Q: An arginine sits third from the end of the target chain, where a helix finishes. The protein is a ribbon-helix-helix CopG domain-containing protein from Betaproteobacteria, possibly just one domain of it, and the binder is a nanobody.

Target sequence: MTNYTEEHRVEEDTSDKLRILIEESGLTQNEALARFNRGQARKMALRTLKSYLASRDAKTRINCSDAILERMRKVLRQT

Starting nanobody: QVQLQQSGGGLVQAGGSLRLSCAASGRTDRIKAVGWFRQAPGKEREFVGGIYLLSRRTTYADSVRGRFTISRDDAKATVYLQMNSLKPEDTAVYYCATAFFAGSLDDESEYDIWGQGTQVTVSS

Predicted complex (target, then binder):
Amino acid sequence: MTNYTEEHRVEEDTSDKLRILIEESGLTQNEALARFNRGQARKMALRTLKSYLASRDAKTRINCSDAILERMRKVLRQT
Amino acid sequence: QVQLQQSGGGLVQAGGSLRLSCAASGRTDRIKAVGWFRQAPGKEREFVGGIYLLSRRTTYADSVRGRFTISRDDAKATVYLQMNSLKPEDTAVYYCATAFFAGSLDDESEYDIWGQGTQVTVSS
Repeated sequence: MTNYTEEHRVEEDTSDKLRILIEESGLTQNEALARFNRGQARKMALRTLKSYLASRDAKTRINCSDAILERMRKVLRQT
Repeated sequence: QVQLQQSGGGLVQAGGSLRLSCAASGRTDRIKAVGWFRQAPGKEREFVGGIYLLSRRTTYADSVRGRFTISRDDAKATVYLQMNSLKPEDTAVYYCATAFFAGSLDDESEYDIWGQGTQVTVSS
């Protein structure tokens, strides 16, 4: 018996990858952000994270760099 | 602590179908992602497809996209690889692997426990 399987995405952008990373961590955005900010002199604001995660067409959307994605991946792994 | 048992391989004619199974036992609550990889003789092992268990999102290598489908049976802690429209170039040993951290699905280094492998042979 097979359960629902979401169709694959052919073109995932960095924001899609970031969203998936946080979702699969089981943490809320606030919790993930706290982990991201731990030990950082310059802290990311929650509104900035939400802008990275906004839909591609949203006015508040801003680009998420590969460096941001990789840093979030690193800090979420360290749990 | 986590063990994987693969099954479902074999010999099939081109155009045929096979379903591979990857059954997990032990601390299966730790598993966050499952990946399928394959290695043909004389070639590097390559990514086939993967699934994040929480969201059930899947990703596939371009060479199998549209022909292979990953699904999951939560009650049995088993992930399947349904392979349709098989071609001779799909001949390989297929491995399932599990990750305790939901990183990039196509990165071999993200996976913690590997299955024993199962042979798939597609004849022309």

How does this pair fit together at the outset?

A: The starting nanobody has no reliably predicted placement on the target. Every structure and binding effect here is inferred by computation, not observed in an experiment. Numbering runs sequentially along each chain, with no antibody scheme. Each trial makes replacements in the incumbent, the best nanobody so far, and is compared with it.

Q: Trial 1 is L53->I, in CDR2. Is binding to the target preserved?

A: Yes, it is predicted to be essentially preserved. One greasy side chain replaces its isomer, and neither version settles on the target. The starting design remains the incumbent.

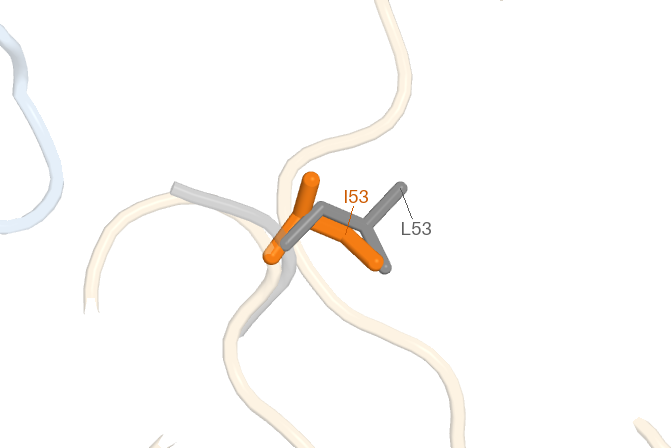
L53->I, with no target residue near enough to draw; in close-ups the old side chain is gray, the new one orange and target residues blue. In every panel, a dashed line is a polar contact in that particular model; a bond that most other predictions lack is treated as absent in the text.

Q: How would trial 2, L54->G/S55->M/G103->F, change the interaction?

A: It is predicted to weaken it. CDR2 loses a leucine and a hydroxyl, while CDR3 trades a flexible glycine for a large ring. The placement stays uncertain, so contacts offer no explanation, and the set is dropped.

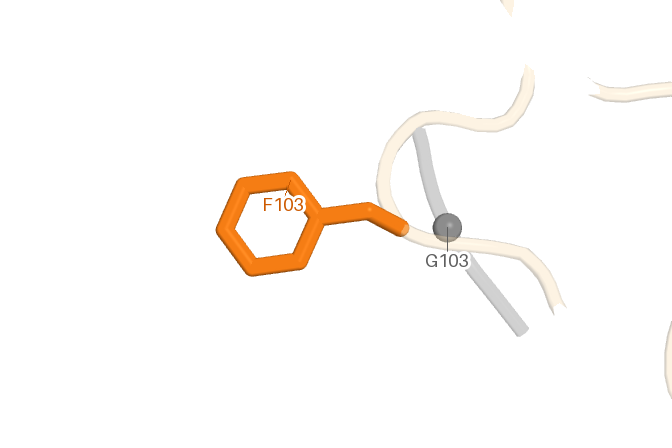
G103->F, with the old binder laid onto the new pose and no target residue close enough to show.

Q: What's the binding verdict on trial 3, D107->R?

A: Indifferent: no real predicted change. Reversing this CDR3 charge is not enough to give the nanobody a dependable position, and the incumbent stays.

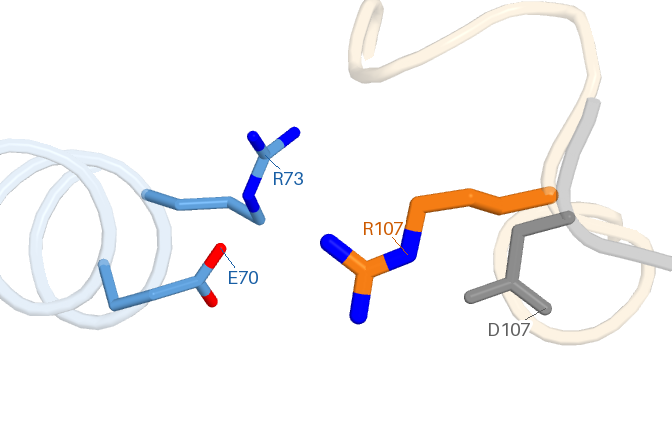
D107->R with the target's E70 and R73.

Q: Trial 4 is F101->E/A102->R/G103->W. Is binding preserved in this variant?

A: No, predicted binding is reduced. This stretch of CDR3 gains two charges and a bulky ring, but there is still no trustworthy complex from which to read a cause. None of the replacements is kept.

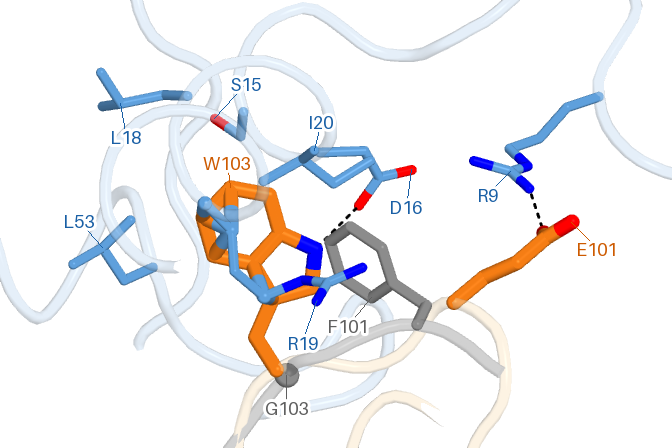
G103->W and F101->E, with the old binder laid onto the new pose, and target residues including R9, D16, R19 and I20.

Q: How would trial 5, A102->G/D107->R/E110->D, change the interaction?

A: It is predicted to strengthen it, and a defined complex appears. In CDR3, D110 forms salt bridges with the target's R73 and R77, plus a backbone hydrogen bond to R77. The binder's R107 pairs with the target's E70 and lies against R73, despite their like charges. G102 just grazes the target's L21 and E24.

The new charges complement a helix that bears both acid and base, and glycine may let the loop sit close. Since D107->R did little alone, at least one of its companions seems necessary. All three pass into the new incumbent.

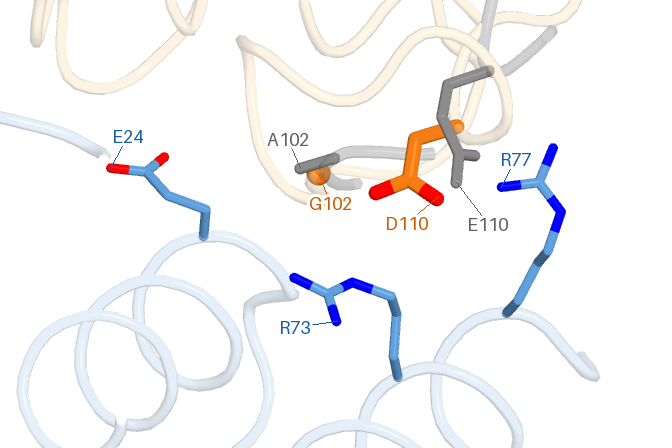
E110->D and A102->G with the target's E24, R73 and R77.

Q: What's the binding verdict on trial 6, Y52->R/F101->G?

A: Unfavorable: much weaker predicted binding. In the incumbent, Y52 of CDR2 rests against the target's I20 and E24, and F101 of CDR3 against R77. With both rings gone, the complex is no longer well defined. Lost packing is a plausible cause, though either replacement could be responsible. The incumbent stands.

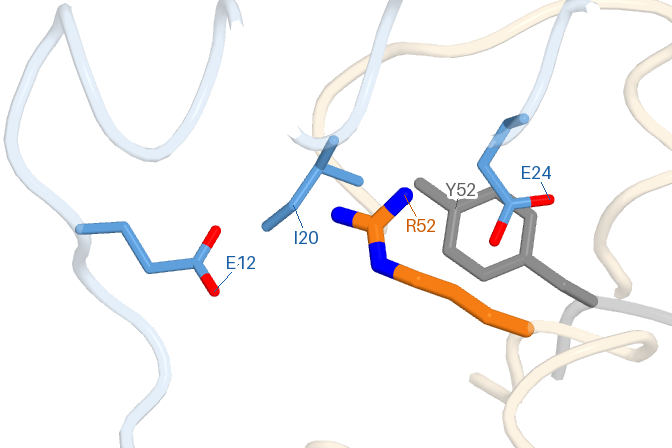
Y52->R with the target's E12, I20 and E24.

Q: Trial 7 is R57->Q/D110->W. Is binding preserved?

A: No, it is predicted to fall sharply. The binder's R57, in CDR2, leans on the target's I20 and forms salt bridges with E23 and E24, while D110 pairs with R73 and R77. Neutral side chains can make neither set of ion pairs, which probably explains why the variant has no reliable placement. Both replacements are discarded.

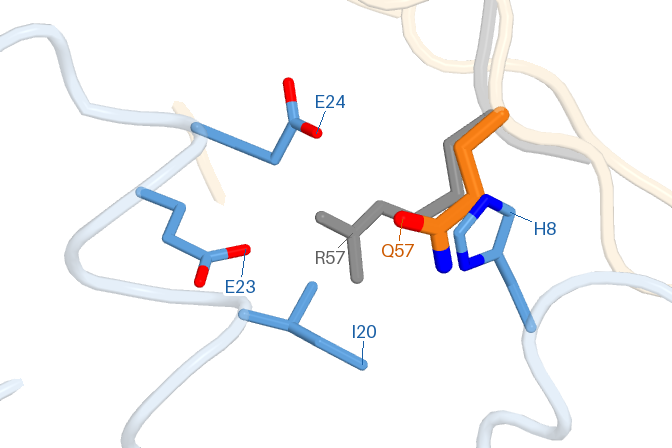
R57->Q, with the variant laid onto the earlier pose, and the target's H8, I20, E23 and E24.

Q: How would trial 8, F101->I/D112->S, change the interaction?

A: It would strengthen it, by prediction. Where F101 lies only against the target's R77, I101 nestles among L21, R73 and R77. A branched aliphatic side chain may fit better between a leucine and the hydrocarbon stems of arginines. Also in CDR3, S112 gives up the salt bridge from D112 to R77 and has no lasting contact.

The nanobody shifts too. In CDR1, R30 meets the target's Q78 and hydrogen-bonds to the backbone of T79, and K32 bonds to the backbone of S25. The binder's R57 leaves I20, and its S104 loses a hydrogen bond to R73. Credit cannot be divided between the replacements, and both enter the incumbent.

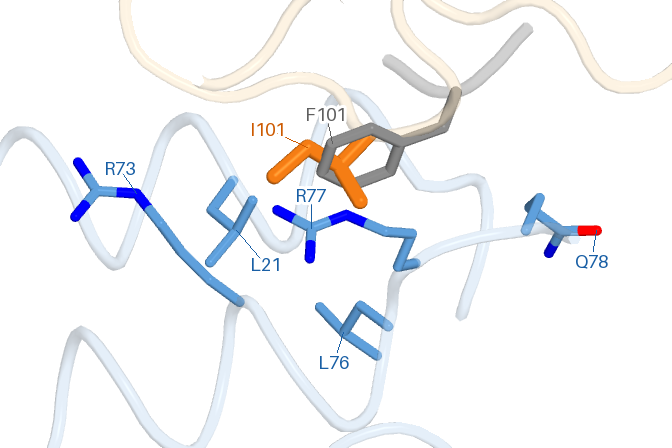
F101->I with the target's L21, R73, L76, R77 and Q78.

Q: What's the binding verdict on trial 9, F100->L?

A: Favorable: stronger predicted binding. F100, in CDR3, sits against the target's Q78 with a hydrogen bond between their backbones, whereas L100 only brushes L76 and R77. The recent CDR1 contacts of R30 and K32 fall away, but the neighboring I101 now reaches the target's L76 as well. The smaller side chain perhaps lets I101 seat more fully, and that may outweigh polar contacts at the rim. This variant becomes the incumbent.

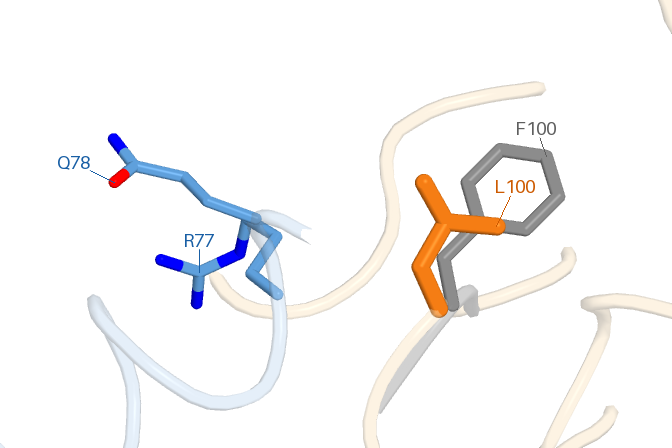
F100->L with the target's R77 and Q78.

Q: Trial 10 is G103->A. Is binding preserved?

A: No, the predicted loss is large. The binder's G103 skims the target's I20 and L21, and with alanine there the placement becomes uncertain. There may be no room for even a methyl group, or the loop may need a backbone shape that favors glycine. G103 stays.

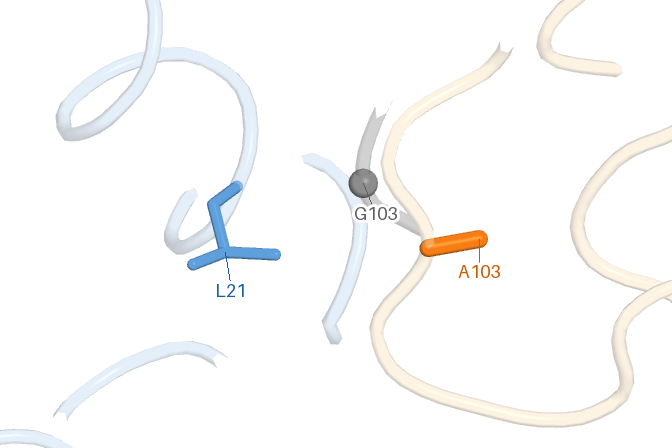
G103->A with the target's L21.

Q: How would trial 11, I101->R, change the interaction?

A: It is expected to weaken it greatly. I101 occupies the patch formed by the target's L21, R73, L76 and R77, and the arginine variant finds no convincing position. A long, positive side chain is probably ill suited to a spot lined by leucines and flanked by positive charges. Isoleucine is retained.

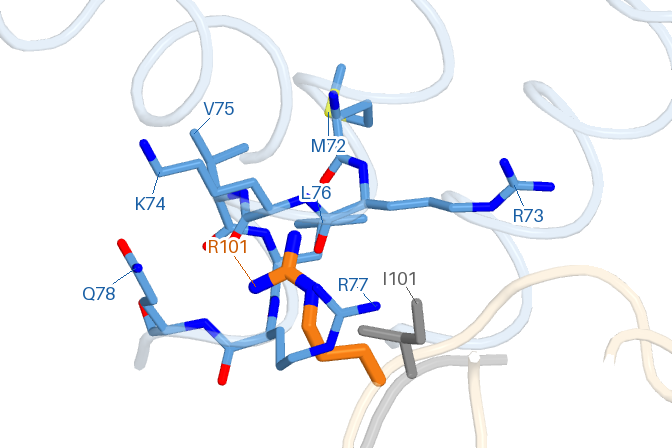
I101->R, with the variant laid onto the earlier pose, and target residues including R73, L76 and R77.

Q: What's the binding verdict on trial 12, Y52->L/L100->F?

A: Unfavorable: far weaker predicted binding. Y52 covers the target's I20 and E24, L100 lightly meets L76 and R77, and the variant loses its defined placement. Restoring F100 alone would simply recreate the trial 8 design, which does form a defined complex, so that loss points to Y52->L. Leucine apparently cannot stand in for tyrosine's broad ring and hydroxyl. The incumbent is unchanged.

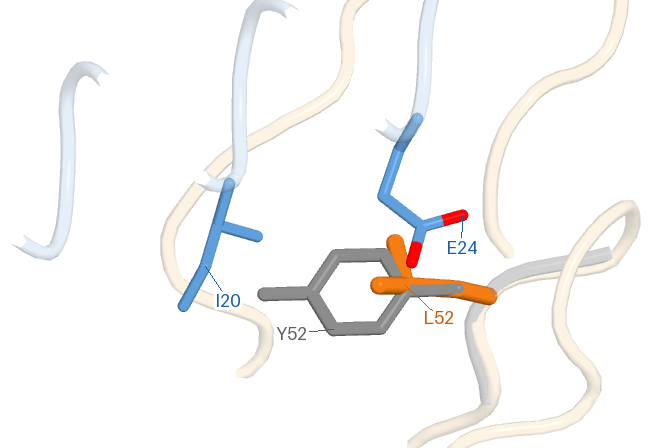
Y52->L, with the variant laid onto the earlier pose, and the target's I20 and E24.

Q: Trial 13 is T58->A/T59->I/S112->D. Is binding preserved?

A: No, it is much reduced in the prediction. None of the original residues holds a steady contact. Afterward, in CDR2, A58 grazes the target's E6 and E7 and I59 grazes R9, while D112 regains its salt bridge to R77. These contacts do not explain the drop, but they show that an added ion pair is no guarantee of improvement. The set is rejected.

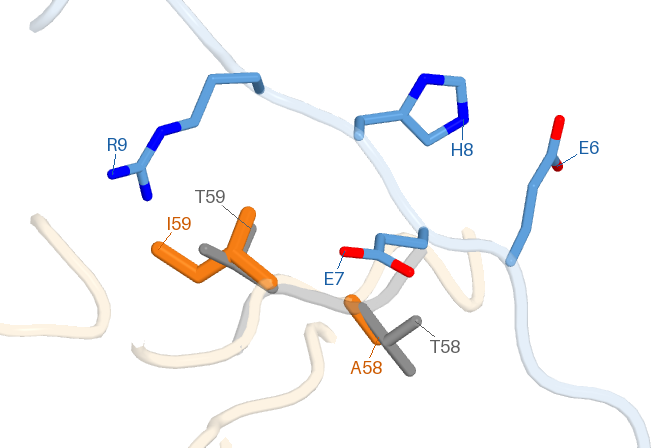
T58->A and T59->I, with the old binder laid onto the new pose, and the target's E6, E7, H8 and R9.

Q: How would trial 14, R30->K/Y52->F/G102->D, change the interaction?

A: It is predicted to weaken it severely. In the incumbent, R30 is in slight contact with the target's R77 and T79, Y52 rests on I20 and E24, and G102 passes close to I20, L21 and E24. The variant has no dependable placement. Aspartate at 102 could crowd the helix and repel E24, but the missing tyrosine hydroxyl or the lysine may also matter. Nothing is carried forward.

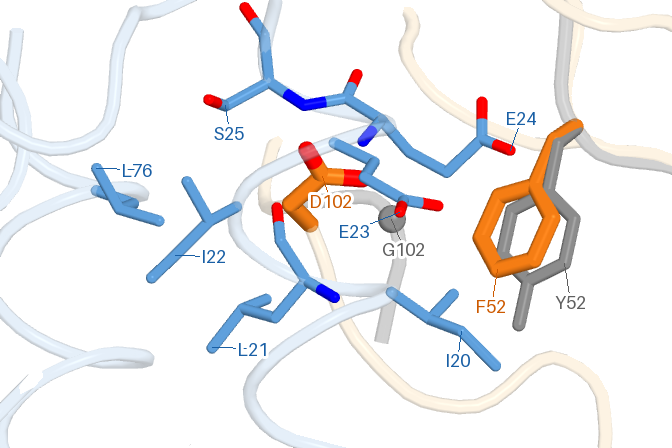
G102->D and Y52->F, with the variant laid onto the earlier pose, and target residues including I20, L21 and E24.

Q: What's the binding verdict on trial 15, Y52->E/I101->M?

A: Unfavorable: much weaker predicted binding, with no well-defined complex. Glutamate takes the ring away from the target's I20 and would put an acid beside E24. Methionine stays hydrophobic but lacks the branched shape that I101 presents to L21, R73, L76 and R77. Their separate effects are unknown, and the incumbent holds.

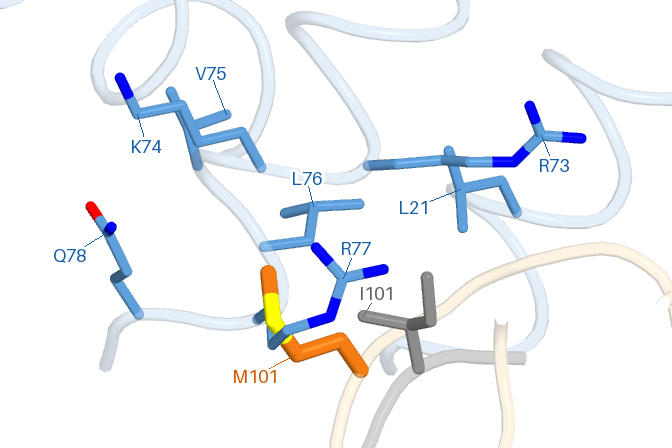
I101->M, with the variant laid onto the earlier pose, and target residues including L21, R73, L76 and R77.

Q: Trial 16 is D110->S. Is binding preserved?

A: No, predicted binding drops steeply. In the incumbent, D110 forms a salt bridge with the target's R77. Serine is small and polar but uncharged, and with it the placement becomes unreliable. This single replacement suggests that the negative charge is an anchor, and D110 is kept.

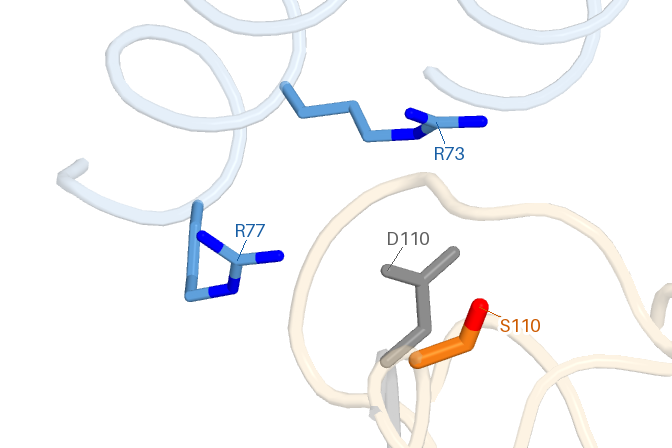
D110->S, with the variant laid onto the earlier pose, and the target's R73 and R77.

Q: How would trial 17, T58->A, change the interaction?

A: It likely wouldn't change it, according to the prediction. T58 has no stable partner, and A58 only brushes the target's T5, E6 and E7. The binder's R57 loses its salt bridge to E23 at no evident cost. Position 58 looks peripheral, so alanine alone is unlikely to explain trial 13. The incumbent keeps its threonine.

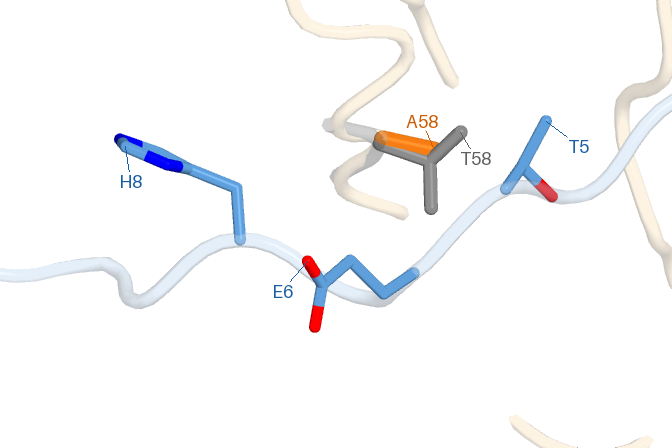
T58->A, with the old binder laid onto the new pose, and the target's T5, E6 and H8.

Q: What's the binding verdict on trial 18, T58->A/T59->I/L100->F?

A: Unfavorable: weaker predicted binding. A58 now skims the target's Y4, E6 and E7, while I59, like the threonine before it, has no steady partner. F100 trades leucine's light touch on L76 and R77 for its earlier packing and backbone hydrogen bond with Q78. The binder's I51, R72 and Y80 also meet the target's Y4, T2 and M1, respectively.

These extra contacts bring no net gain. The result fits the preference for leucine in trial 9, although T59->I, shared with trial 13, may contribute. The set is not adopted.

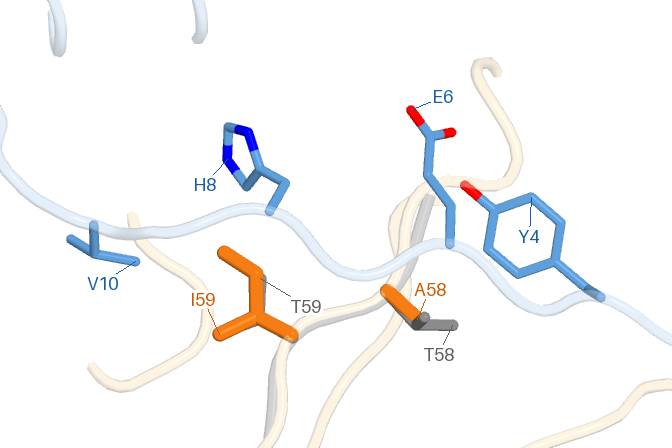
T58->A and T59->I, with the old binder laid onto the new pose, and the target's Y4, E6, H8 and V10.

Q: Trial 19 is L54->A/R57->G/G103->S. Is binding preserved?

A: No, it is predicted to be far weaker, and the variant has no secure position. It removes L54's packing against the target's E24 and R57's salt bridges to E23 and E24, along with R57's like-charge approach to R19. It also adds a side chain at 103, next to the target's I20 and L21. Given trial 10, that alone might suffice, so the cost of the CDR2 replacements is unclear. The incumbent stays.

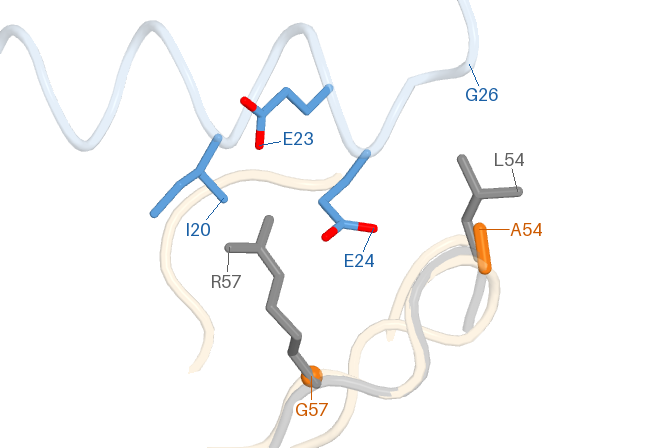
R57->G and L54->A, with the variant laid onto the earlier pose, and the target's I20, E23, E24 and G26.

Q: Which design comes out best overall?

A: The one from trial 9, carrying F100->L/F101->I/A102->G/D107->R/E110->D/D112->S, all in CDR3. It is predicted to bind far better than the start, though its modelled interface is only moderately confident.

Final nanobody: QVQLQQSGGGLVQAGGSLRLSCAASGRTDRIKAVGWFRQAPGKEREFVGGIYLLSRRTTYADSVRGRFTISRDDAKATVYLQMNSLKPEDTAVYYCATALIGGSLDRESDYSIWGQGTQVTVSS

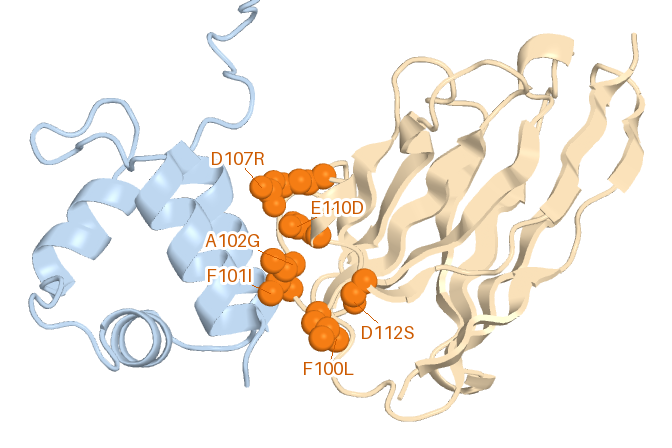
The whole final complex, with the target pale blue, the binder pale orange and side chains that differ from the start as orange spheres.

Q: What does this target want from a binder?

A: The predictions favor a binder that spans two helical stretches, one around I20 to E24 and the other from E70 to R77. In CDR3, they favor isoleucine at 101 against the target's L21, R73, L76 and R77, with leucine rather than phenylalanine beside it at 100. They also favor an acid at 110 to pair with R77, and glycine at 103 where the loop passes I20 and L21. Glycine at 102 and arginine at 107, facing the target's E70, belong to the same arrangement, though neither shows a benefit in isolation.

In CDR2, the predictions favor keeping the residues gathered around the target's E24: Y52, which also covers I20, L54 for packing, S55 for hydrogen bonds and R57 for salt bridges. The evidence is strongest for Y52, since the others change only in combinations.

They disfavor a side chain at 103, a positive charge at 101, loss of the charge at 110 and replacement of the tyrosine at 52. Extra contacts with the ends of the target chain bring no consistent predicted benefit, so a close fit on the helices takes priority.